# Nanobody mutations at the interface with a HicA family toxin

The target was a type II toxin-antitoxin system HicA family toxin.

Target sequence: MPKWKPCKRRVFIKKLVQLDFNVPEPGGRHFYMRHGTKVLTIPTNDEYSVPLLKMMIKELEKLIGRTITLEEWDKL

Starting nanobody, numbered sequentially along the chain: QVQLVESGGGLVRTGGSLRLSCAASGSILSISNVKWYRQAPGLQREWIATIFRSGSTIYASSVEGRFTGSRENEETVYLYLNNLEPEDTAVYYCEVFVRRTGDSYWGQGTQVTVSS

Computed backbone of the complex, before any changes:
Amino acid sequence: MPKWKPCKRRVFIKKLVQLDFNVPEPGGRHFYMRHGTKVLTIPTNDEYSVPLLKMMIKELEKLIGRTITLEEWDKL
Amino acid sequence: QVQLVESGGGLVRTGGSLRLSCAASGSILSISNVKWYRQAPGLQREWIATIFRSGSTIYASSVEGRFTGSRENEETVYLYLNNLEPEDTAVYYCEVFVRRTGDSYWGQGTQVTVSS
Repeated sequence: MPKWKPCKRRVFIKKLVQLDFNVPEPGGRHFYMRHGTKVLTIPTNDEYSVPLLKMMIKELEKLIGRTITLEEWDKL
Repeated sequence: QVQLVESGGGLVRTGGSLRLSCAASGSILSISNVKWYRQAPGLQREWIATIFRSGSTIYASSVEGRFTGSRENEETVYLYLNNLEPEDTAVYYCEVFVRRTGDSYWGQGTQVTVSS
């Protein structure tokens, strides 16, 4: 049974591209990634802790309008 | 205007096979990842497969090894369902997301019923 684990920033970005996000774009102090007309800010951390990752997944789900299960996330 | 149409569902016995189609006019499928979902009565919609623009695929564990997604051409994507079980009974949907416009498109669904 898979479980949430820390995620490297580069891996997180790769998975977002697989979820139909555009590649990261600079935006002042932060990079961001577009999904259609919506944007997600990409924290500069090299690795996202499990609590941070879960927060980002919730924002991602809100942005794309559907649930992303741990199984789908693991397979991306 | 993009319109998605799923087809190929039907009634089949346990162990049987079906080929589902996701069709769209124009070239929208060729420039999009195609995602497959299913929804059984009383359950939440379940992601089962993604067929990437590259042609590579990923599958939910519940269907891996039994289902195969492939691109036929610019207007059609298939999902081959093999070794079907009663638990695979559901309405199957395909979806695309258009990066440029931010629109999501879904088909009406196609019913798959697997009898014991």

All structures and outcomes described here were computational predictions, untested by experiment.

## CDR1 and CDR2 around target Q18 and D20

The first design combined K35F in CDR1 with Y59F in CDR2. Binder K35 had formed a salt bridge with target D20, and the backbone of Y59 had hydrogen-bonded to target K75. Predicted affinity was far lower than for the starting nanobody, which remained the working design. No reliable binding pose emerged. Phenylalanine offers a carboxylate no polar partner, making position 35 the likelier cause.

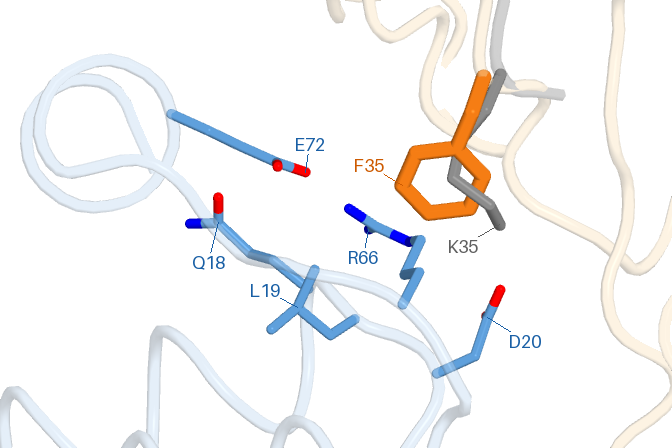
K35F near target Q18, D20 and R66, with the old side chain in gray, the new one in orange and target residues in blue. Throughout, dashed lines are the polar contacts of just the one model drawn; some don't hold up in repeat predictions, and the text doesn't count them.

K35Y exchanged the same salt-bridging lysine, alongside S56R at a CDR2 serine with no persistent target contact. In comparison to the working design, this binder showed a predicted gain in affinity, and both mutations were kept. Y35 hydrogen-bonded to target D20, R56 bonded to target Q18 and the K75 backbone, and binder F52 gained packing against target L76. The tyrosine hydroxyl apparently satisfied D20 without a charge, although the gain could have come from either mutation.

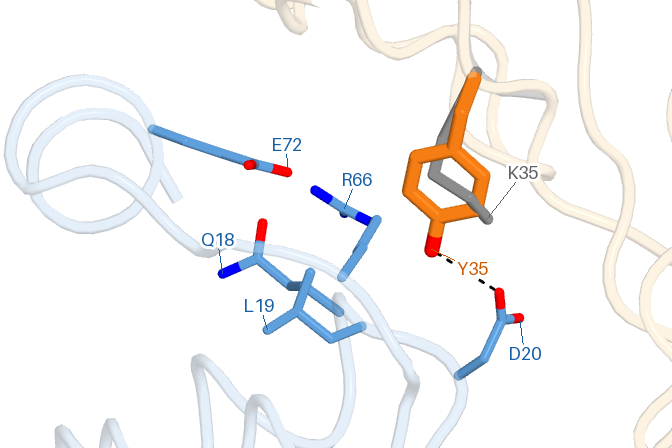
K35Y with target Q18, D20 and R66.

F52T and R53K altered adjacent CDR2 residues. F52 had rested against target Q18 and L76, while R53 had formed a salt bridge with target D20. Modelled target engagement was greatly reduced, and the pair was discarded. The binder could not be placed with confidence. Lysine preserved the charge, so the loss of the broad aromatic surface at position 52 seemed the stronger explanation.

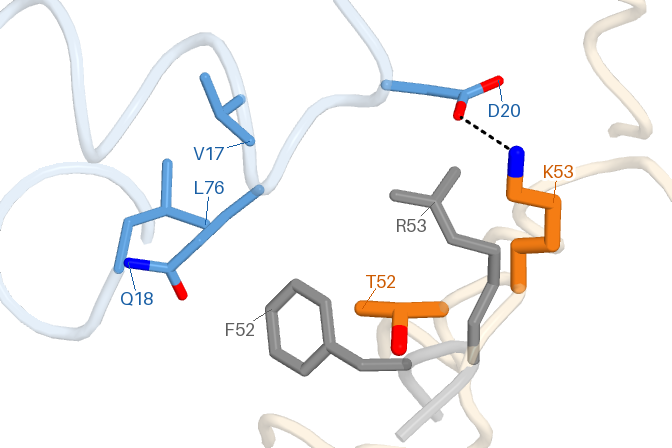
F52T and R53K with target Q18, D20 and L76.

Two tyrosines were introduced through N33Y and E95Y. N33, in CDR1, had lain against target D20 and hydrogen-bonded to it and to the Q18 backbone; E95, in CDR3, had only grazed target R66. The design was flagged as probably far looser than the working design and was dropped. It had no dependable pose, perhaps because a large ring could not reproduce the short-range bonds of asparagine.

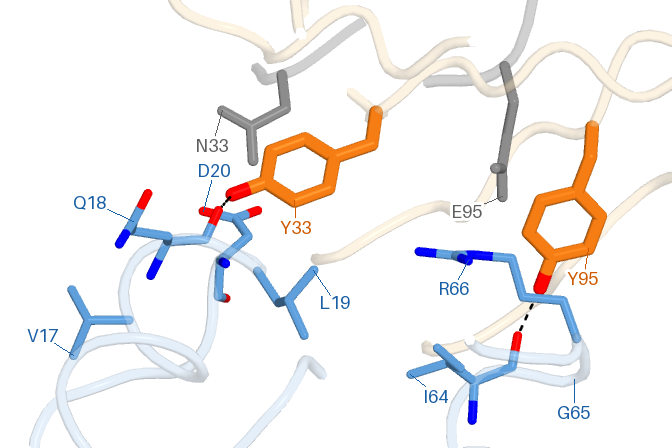
N33Y and E95Y with target Q18, D20 and R66.

Y35R and R53S replaced two partners of target D20, the hydrogen-bonding tyrosine and the salt-bridging arginine. Predicted binding went up, and this became the working design. R35 formed a salt bridge with D20 and a hydrogen bond to the target Q18 backbone, despite lying near the like charge of target R66. S53 made no lasting contact. Binder N33 stopped packing against D20, and binder R99 traded a bond to the target F21 backbone for one to that of V17. Position 35 may have been the better place for an arginine, since its guanidinium group could serve two acceptors there.

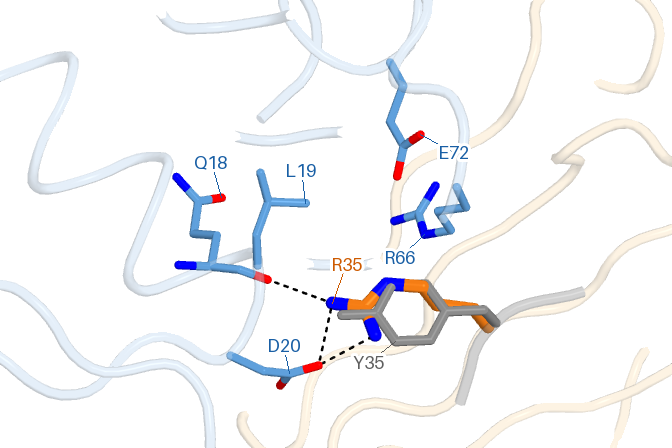
Y35R with target Q18, D20 and R66.

The next design paired I31L, at a CDR1 position without stable contacts, with R35K, at the arginine linking target D20 and Q18. Its predicted affinity was lower than the working design's, and it was set aside. L31 stayed clear of the target, while K35 kept the salt bridge but lost the Q18 backbone bond. This suggested that arginine contributed geometry as well as charge.

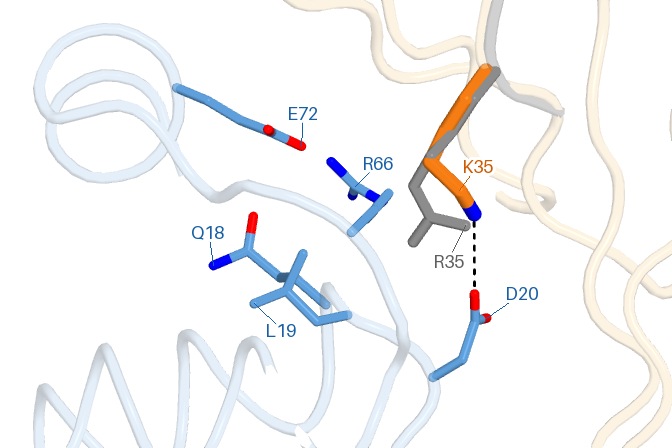
R35K with target Q18, D20 and R66.

R35H changed that arginine again, together with Y59R at the residue whose backbone bonded to target K75. Compared with the working design, the binder showed a large predicted loss of affinity and was not retained. Its H35 only brushed target D20 and R66, and its F97 lost contact with target G36, whereas R59 kept the backbone bond. Histidine, shorter and mostly neutral, was probably unable to hold D20.

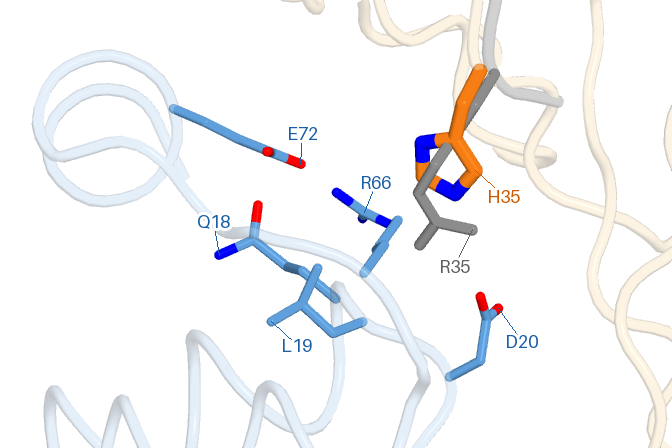
R35H with target Q18, D20 and R66.

## CDR3 and the neighbouring loops

I31L was then combined with T101L, D103N and S104T in CDR3. Of the original residues, only T101 had met the target, glancing off T37. Modelled engagement improved, and all four mutations entered the working design. T104 lightly touched target H35, and the other three made no regular contact. Binder R99 gained a hydrogen bond to target N22 and lost the one to the V17 backbone. These small shifts did not clearly explain the gain, and no single mutation could be credited.

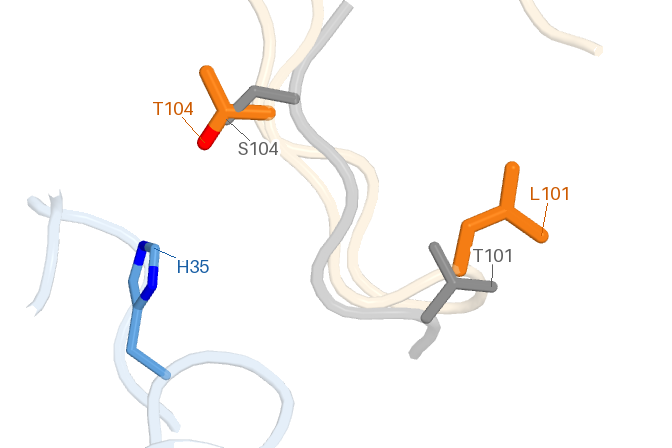
S104T and T101L with target H35.

N33M and Y59A replaced the asparagine bonded to target Q18 and D20 and the tyrosine whose backbone met target K75. The pair was predicted to bind much more loosely and was rejected. A59 retained its backbone bond, while M33 leaned on target L19 and bonded to D20 only through its backbone. Binder R35 lost its links to Q18 and D20, and binder Y37 its hydrogen bond to target R66. New contacts, from binder S53 to D20 and from R35 and E95 to R66, apparently did not compensate. Methionine may have disturbed the polar network around D20.

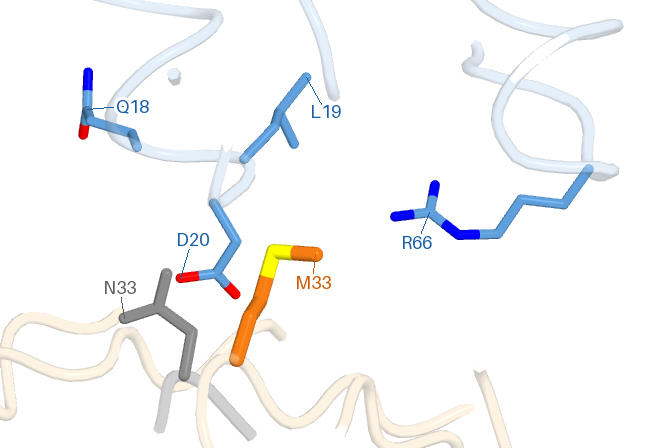
N33M with target Q18, L19 and D20.

Another design carried S32A, R35K, F52Y and N103D. S32 and N103 had no consistent contacts, R35 had held target D20 and the Q18 backbone, and F52 had packed against Q18. Predicted binding fell sharply, so the working design stood. K35 kept only the salt bridge, Y52 still packed against Q18, and A32 and D103 remained free of the target. Binder N33 also lost its bond to the Q18 backbone, and leaving that backbone without these partners plausibly contributed.

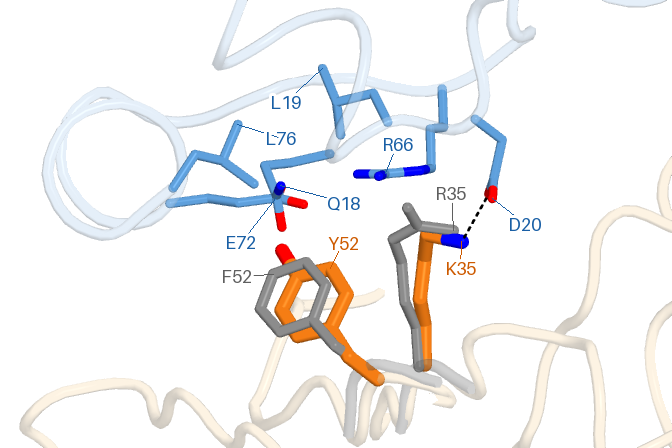
R35K and F52Y with target Q18, D20 and L76.

F52Y was next joined by Y59R, G102V and T104D. F52 had contacted target Q18, the Y59 backbone had bonded to target K75, and G102 and T104 had skimmed target G36 and H35, respectively. Predicted affinity was far below the working design's, and none of the mutations was kept. Y52 and R59 preserved the old contacts, V102 packed against G36, D104 grazed target I64, and binder S61 gained a bond to K75. Binder N33 again lost the Q18 backbone. Both F52Y designs shared that loss, hinting that the added hydroxyl shifted the local fit.

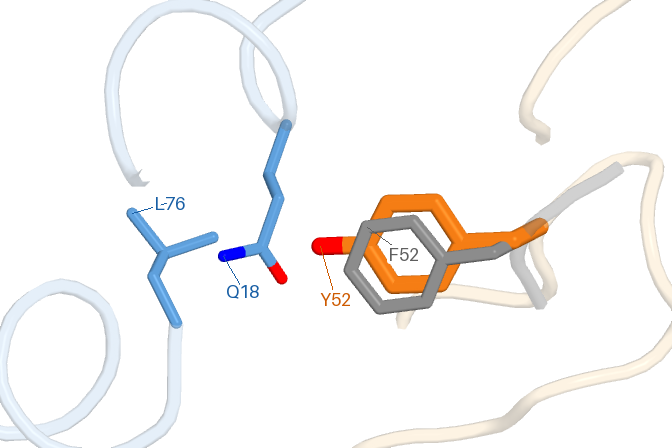
F52Y with target Q18 and L76.

Y59F, at the backbone contact with target K75, was paired with R99K. This CDR3 arginine had packed against target D20 and hydrogen-bonded to N22 and the backbones of D20 and F21. The binder showed essentially no change in predicted affinity, and the working design was left as it was. F59 kept its backbone bond, while K99 kept only the packing. A long, positive side chain thus seemed sufficient at position 99. The tolerance of Y59F also pointed to K35F as the main liability in the first design.

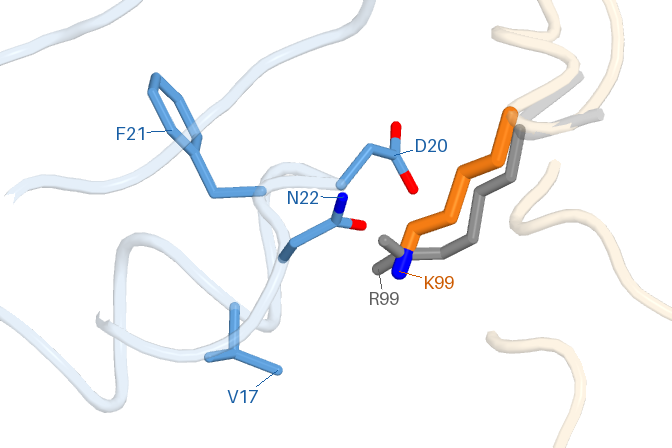
R99K with target D20, F21 and N22.

## Contacts with the D20 loop and the C-terminal helix

R35L and Y59P replaced the arginine engaging target D20 and Q18 and the tyrosine adjoining target K75. Modelled engagement was much reduced, and neither was adopted. L35 made only marginal contact with target R66 and E72, and binder Y37 stopped packing against R66, although P59 preserved the backbone bond. Leucine could not pair with D20, and proline may additionally have strained the binder's backbone.

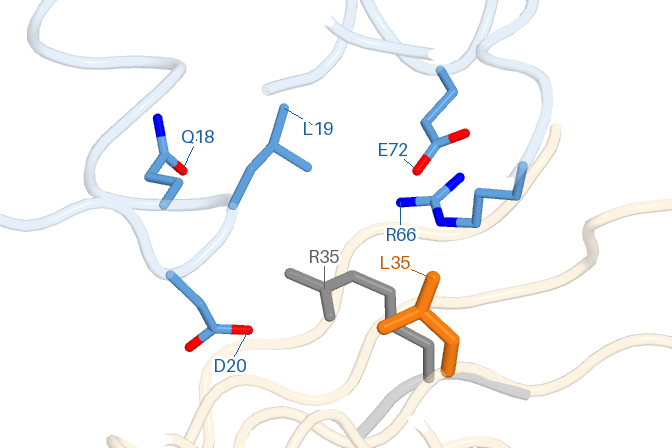
R35L with target D20, R66 and E72.

I58E and R99A acted on different parts of the site. I58, in CDR2, had packed against target K75 and L76, and R99 had engaged the target loop from D20 to N22. This design was flagged as probably much looser and was abandoned. No convincing pose was found. Glutamate would put a charge into a nonpolar contact and alanine would remove the long chain against D20, so either could have been responsible.

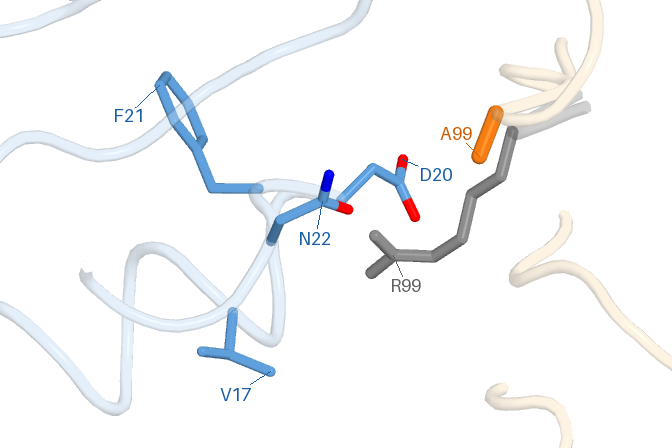
R99A with target D20, F21 and N22, shown with the variant overlaid on the working design's pose.

N33Y, R56Q, I58Y and F97Y were introduced together. N33 had bonded to target Q18 and D20, R56 had bonded to Q18, I58 had covered K75 and L76, and F97 had packed against target D20 and H35. Predicted binding dropped steeply, and the set was discarded. As in the earlier N33Y design, the pose was uncertain. Crowding by the tyrosines was plausible, but the four effects could not be separated.

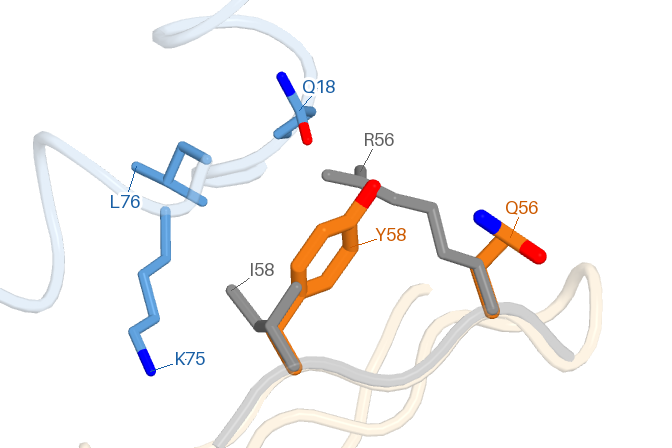
I58Y and R56Q with target Q18, K75 and L76, shown with the variant overlaid on the working design's pose.

F52P and F97G removed the rings lying against target Q18 and against target D20 and H35, respectively. Predicted affinity was far lower, and the working design was retained. P52 had no sustained contact and G97 scarcely reached D20. Binder R56 lost its bond to Q18, and R99 lost its D20 packing and N22 bond. Binder R100 gained contacts with D20 and N22, and S61 with K75, but these seemed a poor substitute for the aromatic packing.

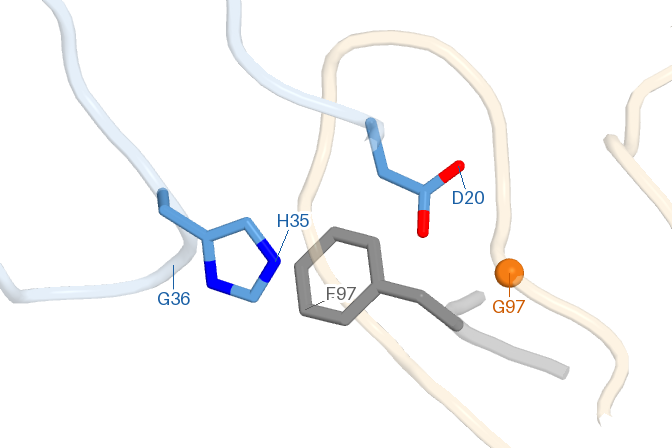
F97G with target D20, H35 and G36.

N33D and R99N changed two residues that had hydrogen-bonded to target D20 or its backbone. Relative to the working design, the binder showed a large predicted loss of affinity and was rejected. It had no well-defined pose. Aspartate would be expected to repel D20 and could not donate the amide's hydrogen bonds, while asparagine at position 99 lacked both length and charge.

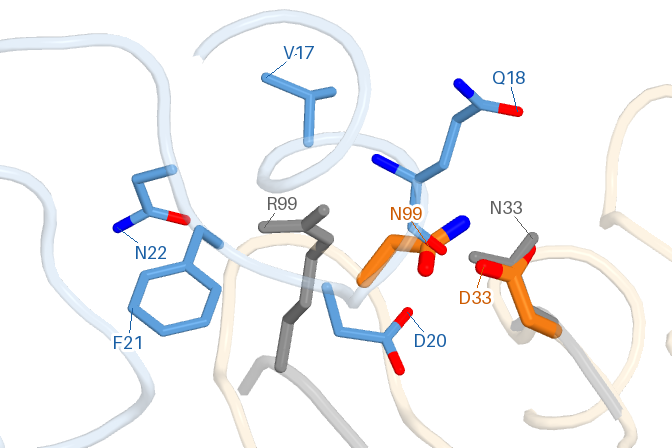
R99N and N33D with target Q18, D20 and N22, shown with the variant overlaid on the working design's pose.

R35H was combined with Y59V, altering the partner of target D20 and Q18 and the backbone contact with target K75. Modelled engagement was greatly reduced, and the pair was not kept. V59 maintained the backbone bond, but binder H35 only skirted target D20, R66 and E72. The lost salt bridge was again the likely cause, although a cost from removing the ring at position 59 could not be excluded.

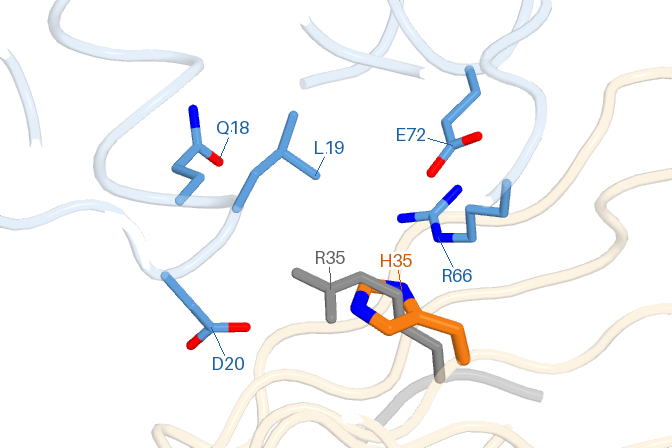
R35H with target D20, R66 and E72.

## The interface as a whole

The best design differed from the start by I31L, K35R, R53S, S56R, T101L, D103N and S104T. It was predicted to bind far better than the starting nanobody, with a confidently modelled interface.

Its sequence was: QVQLVESGGGLVRTGGSLRLSCAASGSILSLSNVRWYRQAPGLQREWIATIFSSGRTIYASSVEGRFTGSRENEETVYLYLNNLEPEDTAVYYCEVFVRRLGNTYWGQGTQVTVSS

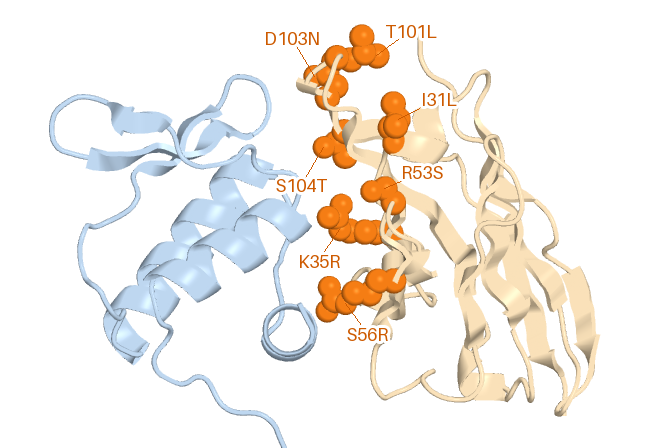
The final complex, with the target in pale blue, the binder in pale orange and side chains that differ from the start as orange spheres.

The predictions favored a binder organized around target D20 and the Q18 backbone. Binder position 33 was best served by a small, neutral amide, and position 35 by a long hydrogen-bond donor, preferably arginine, which reached both. Position 99 suited a long, positive side chain, with lysine apparently as acceptable as arginine. Around this centre, F52 and R56 met target Q18, and F97 packed against target D20 and H35.

A second patch covered the target's C-terminal end. Binder W47 packed against E71, E72 and K75, and I58 against K75 and L76, while binder S61 hydrogen-bonded to E71 and E64 formed a salt bridge with K75. Binder Y37 held target R66 nearby. Among these, only I58 was mutated, so the importance of the framework contacts remained untested. Position 59 bonded through its backbone, yet only phenylalanine replaced tyrosine without a predicted loss.

The predictions disfavored nonpolar residues or histidine at position 35, bulky or acidic residues at 33, short side chains at 99, and the replacement of F52, I58 or F97. Because mutations were always made in combination, these preferences were inferences, best supported at position 35.